# Nanobody substitutions against a PVC group nucleotidyltransferase domain-containing protein

Target, a nucleotidyltransferase domain-containing protein from the PVC group: MIMRQVQQYVDRLADQFHPERVILFGSMAEGRATADSDVDLMVVMAGAQNGADRALEIRRRIPRSFPLDLIVKTPGEVRRGVQDRDGFICSVLERGKVLYEKRR

Starting nanobody, numbered sequentially along the chain: QVQLQESGGGLVQPGGSLRLSCTASESISNFNTMGWYRQISGKERELVARIFLIFEIIDYSDSVKGRFTITRDNTKNTVYLQMNSLKRGDTAVYYCNAKRVVNGKLEDIWGQGTQVTVSS

Backbone model:
Amino acid sequence: MIMRQVQQYVDRLADQFHPERVILFGSMAEGRATADSDVDLMVVMAGAQNGADRALEIRRRIPRSFPLDLIVKTPGEVRRGVQDRDGFICSVLERGKVLYEKRR
Amino acid sequence: QVQLQESGGGLVQPGGSLRLSCTASESISNFNTMGWYRQISGKERELVARIFLIFEIIDYSDSVKGRFTITRDNTKNTVYLQMNSLKRGDTAVYYCNAKRVVNGKLEDIWGQGTQVTVSS
């Protein structure tokens, strides 16, 4: 299990980007990961309306030792996803594991 | 195994109110989602209201929005559904549901259900 390396990555991410939350989802969060599985992270942070650009910036600035899929959403996008019953957003919230949560 | 105990169902007149309670056998702060579903006779179970506890985001079905309120009390391990302005169409068995991930497995836990009947 590479969860220690994932948590170290998330801690560095949080120190540099100050997200509201980082949520692990997908096969690793659900206990069905294989050796070829990516680490799937949703980073929730204010001011990230261009999430794809923000994800590229995070990937460029923070080195990793594992395959990573990284998705960046604003808190507003998460709330709208729930309101619209977006299957992906709702699944992440139902099945994901919080690896970082900003204190107050 | 986590158990959910519902209470508060019953018979009420149209326009009346009821408050449902769902008490978990352990801390509800450990769940990803808690909520209420209902099964109207002859129909499939449908969402009424749920709380996504990761962000404390509340999701109501359109049919109950503005009339029903979901709340929680972590100190009592209880989730409530306040049902106001009840209509005959709200008659159903109401089920409490809780979801969490334990050791990478999704636990999807249901109560036994409580009958709500709206009739004059």

All structures here are modelled, and all binding effects are predicted from them rather than measured.

## Contacts across the CDRs

Round 1 applies N32I+I57N+L106Q to the starting design, the initial template. Binder Asn32 hydrogen-bonds to the target backbone at Leu93, Glu94 and Gly96, Ile57 rests on target Val78, Arg79 and Val82, and Leu106 meets target Arg95. The combination is computed to be strongly unfavorable. No reliable binding mode emerges, and no single substitution can be blamed.

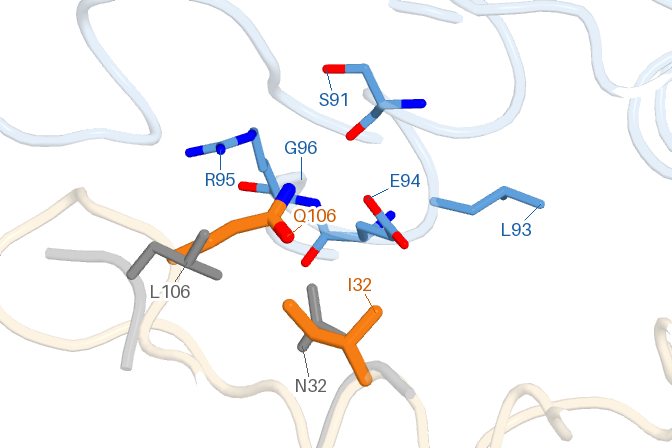
N32I and L106Q overlaid on the template's pose near target Leu93 to Gly96, with old side chains gray, new ones orange and target residues blue. The close-ups each come from a single predicted structure, whose polar contacts are dashed; the description keeps to bonds found in a majority of the models.

Round 2 tries N103R at a CDR3 asparagine with no lasting target contact. It is computed to be neutral. The arginine finds no partner either, so the template stays.

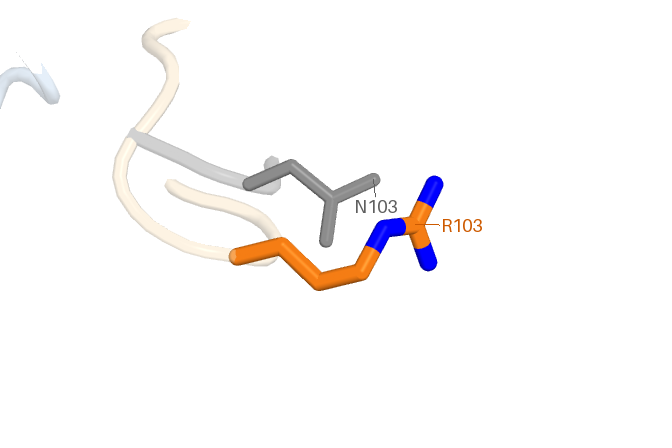
N103R, with no target residue close enough to draw.

Round 3 makes R50Q+F55D+D59N in CDR2. Binder Arg50 and Asp59 form salt bridges with target Glu94 and Arg85, respectively, while Phe55 covers target Arg21, Ile23, Val44, Val78 and Leu93. The computed effect is strongly unfavorable, and placement becomes uncertain. Charging a largely nonpolar contact while removing salt bridges could explain this, though the effects cannot be separated.

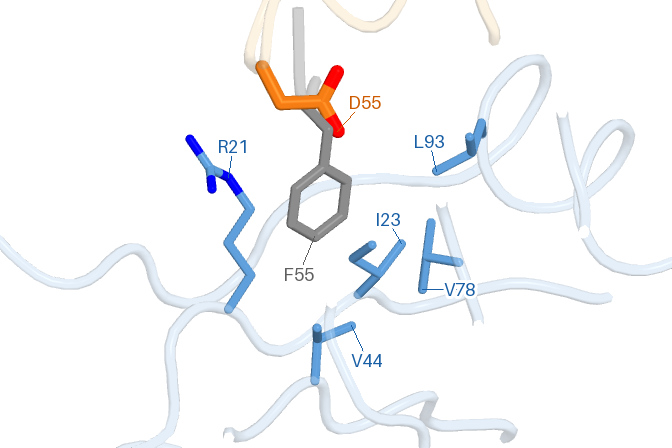
F55D overlaid on the template's pose, beside target Arg21, Ile23, Val44, Val78 and Leu93.

Round 4, V102R, replaces a CDR3 valine that does not engage the target. Predicted binding is essentially unchanged. Arg102 also stays clear, probably leaving its charge in solvent.

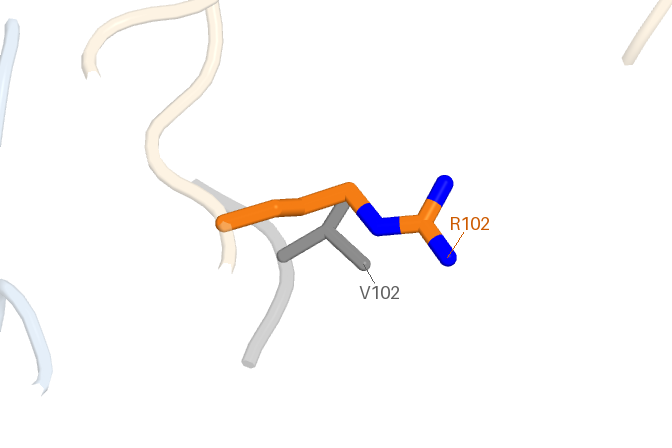
V102R, with no target residue in drawing range.

## The edges at target Arg85 and Arg95

Round 5 is D59G. Binder Asp59 touches target Val82 and pairs with target Arg85. This is computed to be neutral, and the template keeps Asp59. Glycine only grazes Val82, and the binder's hydrogen bonds to target Leu93 and Arg21 disappear, along with Ile54's contact with target Val98. Binder Leu47 and Phe55 now reach target Arg85 and Val98, respectively, which may compensate.

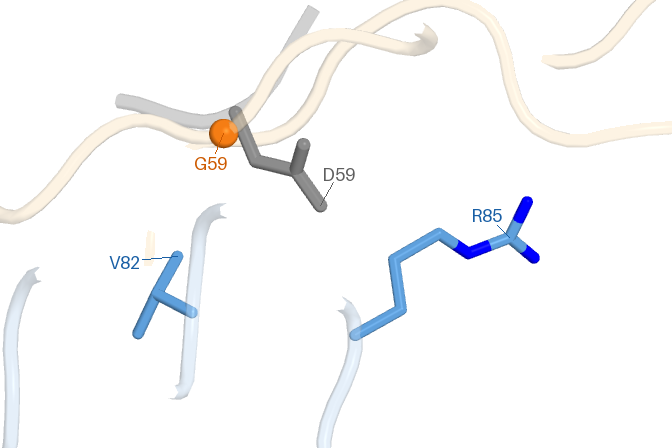
D59G beside target Val82 and Arg85.

Round 6 tests N32L alone, replacing the CDR1 residue bonded to the target backbone at Leu93, Glu94 and Gly96. It is computed to be strongly unfavorable, with no dependable docked arrangement. Leucine is near asparagine in size, but its side chain cannot hydrogen-bond, which likely leaves those backbone groups unsatisfied.

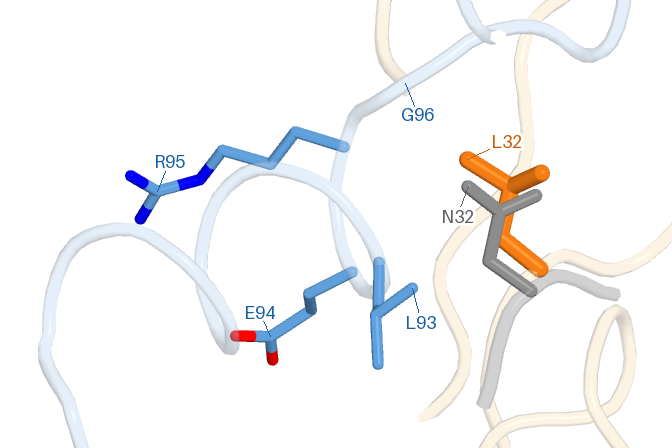
N32L beside target Leu93, Glu94, Arg95 and Gly96.

Round 7 makes L106I where CDR3 leans on target Arg95. The prediction hardly moves, so Leu106 stays. Isoleucine keeps the contact, suggesting that either branching pattern fits.

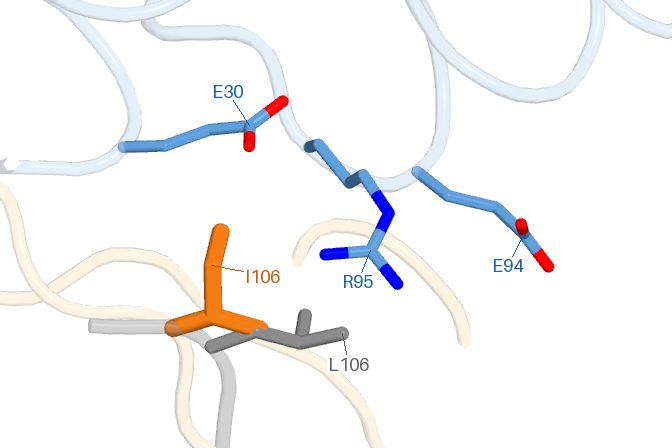
L106I near target Glu30, Glu94 and Arg95.

## The nonpolar patch and target Glu94

Round 8, F55Y, adds a hydroxyl to the CDR2 ring lying against target Arg21, Ile23, Val44, Val78 and Leu93. It is computed to be unfavorable. Tyrosine no longer reaches either valine, and its longer, polar tip may suit this greasy surface poorly.

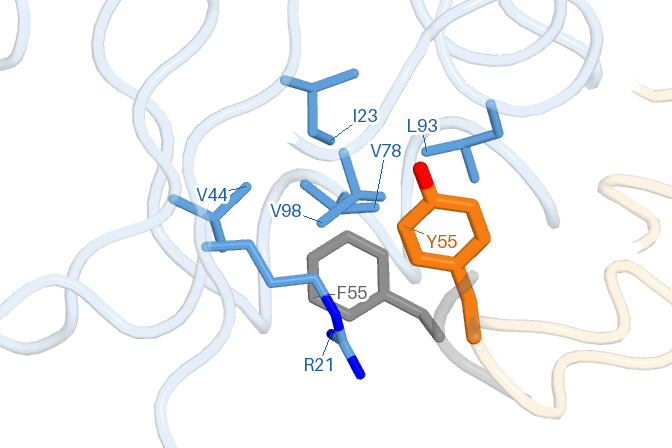
F55Y among target Arg21, Ile23, Val44, Val78, Leu93 and Val98.

Round 9, D108N, neutralizes a CDR3 aspartate that has no steady contact with the target. This is computed to be favorable and becomes the template. Asn108 makes no contact either, but binder Lys99 gains a salt bridge to target Glu94. Removing a competing negative charge may free the lysine to pair across the interface.

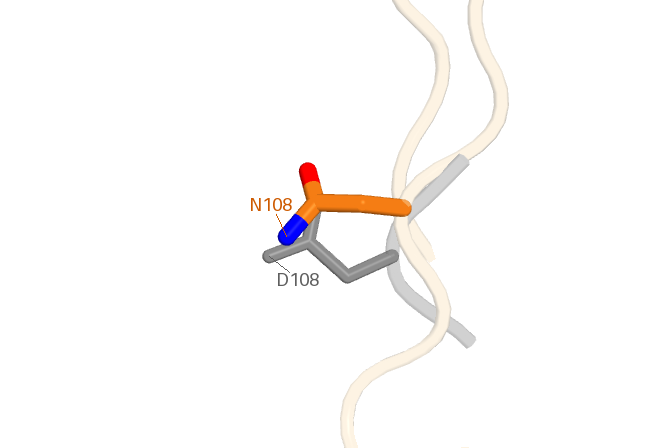
D108N, with no target residue near enough to show.

Round 10 combines F55W+I57F+L106E. In this template, binder Phe55 meets target Arg21, Val44, Val78 and Leu93, Ile57 meets target Val78, Arg79 and Val82, and Leu106 meets target Arg95. The set is computed to be strongly unfavorable and yields no trustworthy complex. The larger rings may crowd CDR2, although the glutamate could also contribute.

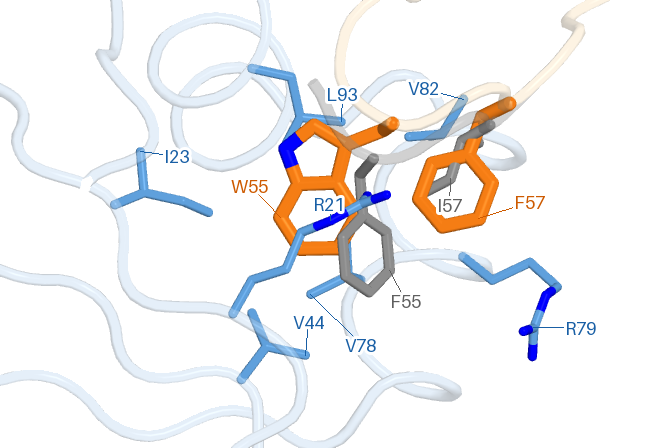
F55W and I57F near target Arg21, Ile23, Val44, Val78, Arg79, Val82 and Leu93.

Round 11 tries F52L on the CDR2 ring that contacts target Val82, Cys90, Leu93 and Glu94. The computed effect is unfavorable. Leucine retains only Val82 and Leu93. Binder Thr33 picks up Glu94, but the Lys99 salt bridge and binder Tyr60's backbone hydrogen bond to target Arg85 are lost. The broad ring probably fills this site better and steadies its neighbors.

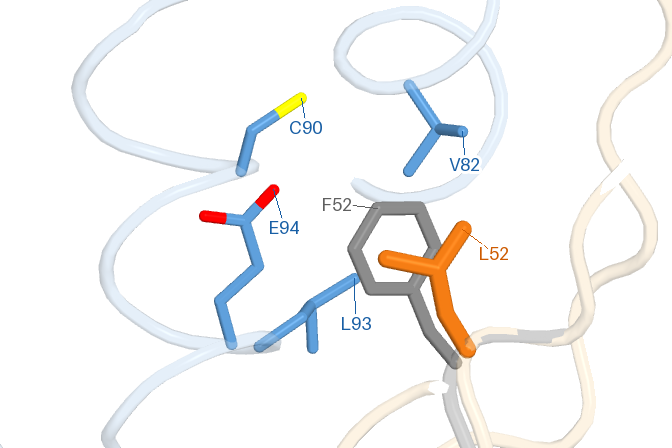
F52L against target Val82, Cys90, Leu93 and Glu94.

Round 12, F55L, shrinks the binder side chain over target Arg21, Val44, Val78 and Leu93. It is computed to be favorable and joins D108N in the template. Leucine touches target Arg21, Ile23 and Leu93, just as tyrosine does, so contacts alone don't explain the gain. A compact, fully nonpolar side chain may simply settle in more easily.

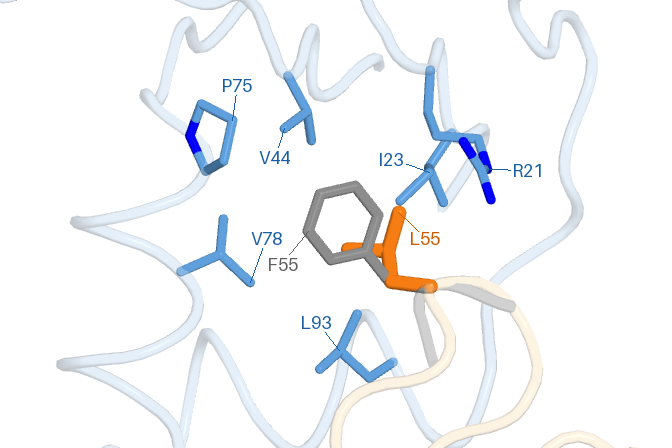
F55L among target Arg21, Ile23, Val44, Pro75, Val78 and Leu93.

Round 13 introduces N32V+F52M+V101R. Binder Asn32 holds the target backbone, Phe52 sits on target Val82, Cys90, Leu93 and Glu94, and Val101 touches target Glu30 and Arg95. Together they are computed to be strongly unfavorable, leaving the binder's position unresolved. Losing the amide and the ring echoes rounds 6 and 11, but no substitution is isolated here.

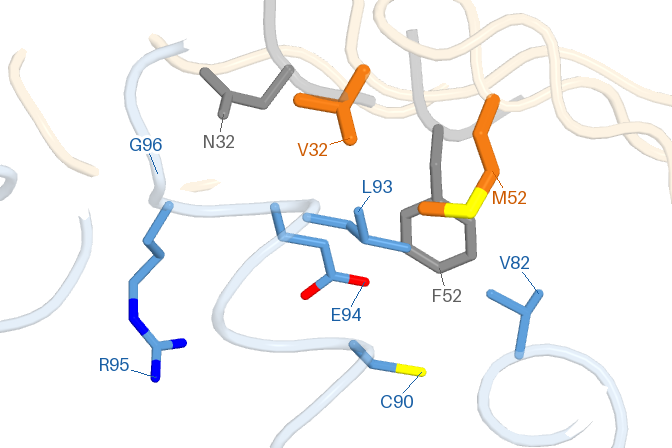
F52M and N32V near target Val82, Cys90 and Leu93 to Gly96.

## CDR1, CDR2 and the interface rim

Round 14 makes I28L+S29L+I58P, at CDR1 and CDR2 positions without persistent target contacts. The trio is computed to be favorable and is carried forward. The new leucines stay off the target, and Pro58 just brushes target Val82. Binder Leu55 trades target Ile23 and Leu93 for Val44, while binder Ile54 loses its backbone hydrogen bond to target Arg21. These shifts don't clearly explain the gain. Proline might stiffen CDR2, but the credit belongs to the set.

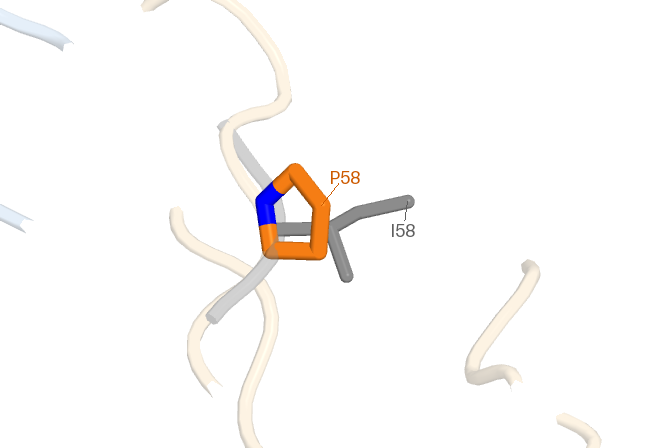
I58P, with no target residue close enough to draw.

Round 15 is N32D+F52R+I54V. Besides Asn32's backbone bonds, this involves binder Phe52 on target Val82, Leu93 and Glu94, and binder Ile54 on target Ile23, Leu93, Gly96 and Val98. The result is computed to be strongly unfavorable, with no credible binding geometry. Aspartate lacks asparagine's hydrogen-bond donor, arginine brings charge to a largely nonpolar site, and valine reaches less far, so any of them could contribute.

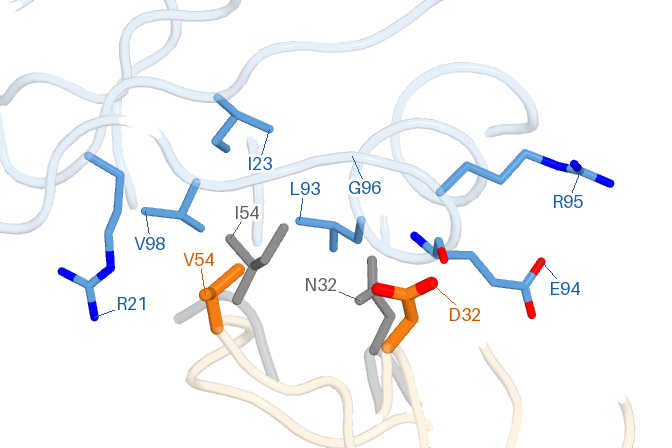
I54V and N32D overlaid on the template's pose, near target Arg21, Ile23, Leu93 to Gly96 and Val98.

Round 16 tries L53F at a CDR2 leucine that stays off the target. It is computed to be neutral and is not kept. The ring likewise gains no contact, despite its well-engaged neighbors.

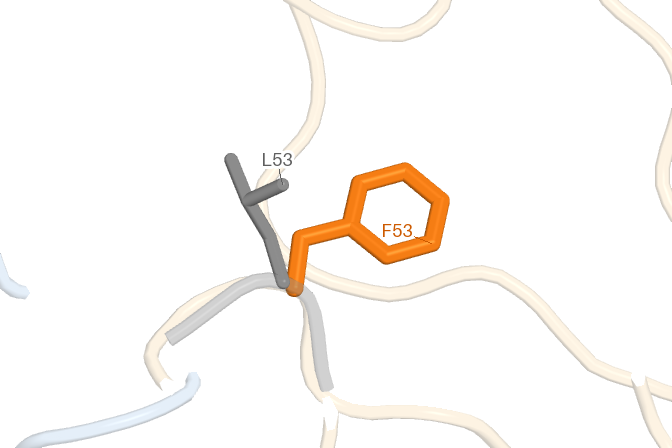
L53F, with no target residue within drawing distance.

Round 17 combines T33A+P58L+K99Y. Binder Thr33 and Lys99 now only skim target Glu94, as Pro58 does target Val82. The computed effect is strongly unfavorable. Tyr99 lies against Glu94, while Ala33 and Leu58 make no lasting contact. Binder Ile54 and Leu55 regain the contacts lost in round 14, but Asp59's close packing and Tyr60's hydrogen bond with target Arg85 disappear. CDR2 may be shifting, though the responsible substitution is unknown.

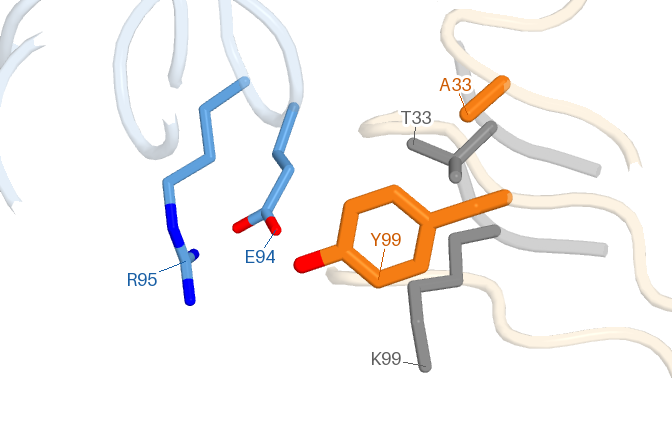
K99Y and T33A beside target Glu94 and Arg95.

## What this target wants

The best design is the round 14 template, I28L+S29L+F55L+I58P+D108N. It is computed to be far more favorable than the start, with a confidently modelled interface.

Its sequence: QVQLQESGGGLVQPGGSLRLSCTASESLLNFNTMGWYRQISGKERELVARIFLILEIPDYSDSVKGRFTITRDNTKNTVYLQMNSLKRGDTAVYYCNAKRVVNGKLENIWGQGTQVTVSS

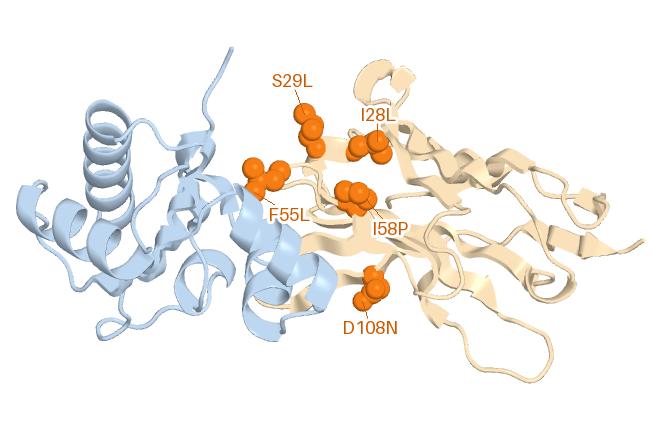
The final complex, with the target pale blue, the binder pale orange and side chains differing from the start as orange spheres.

The predictions favor a nonpolar CDR2 surface bordered by polar anchors. Binder position 52 prefers phenylalanine against target Val82, Leu93 and Glu94, while position 55 prefers the smaller leucine near target Arg21, Val44 and Val78. Binder Ile54 and Ile57 complete that surface, though neither is tested alone.

Binder Asn32 appears to be the key polar anchor, bonding to the target backbone at Leu93, Glu94 and Gly96. Binder Arg50 pairs with target Glu94, and Asp59 and the Tyr60 backbone engage target Arg85, although Asp59 appears replaceable. In CDR3, binder Val101 touches target Glu30 and Arg95, and the Gly104 backbone bonds to that of Glu30.

Away from direct contact, the predictions favor neutral Asn108 and the grouped Leu28, Leu29 and Pro58, while the substitutions tried at binder positions 53, 102 and 103 offer nothing. They argue against replacing Asn32, giving up the ring at position 52, or putting a larger or more polar side chain at position 55.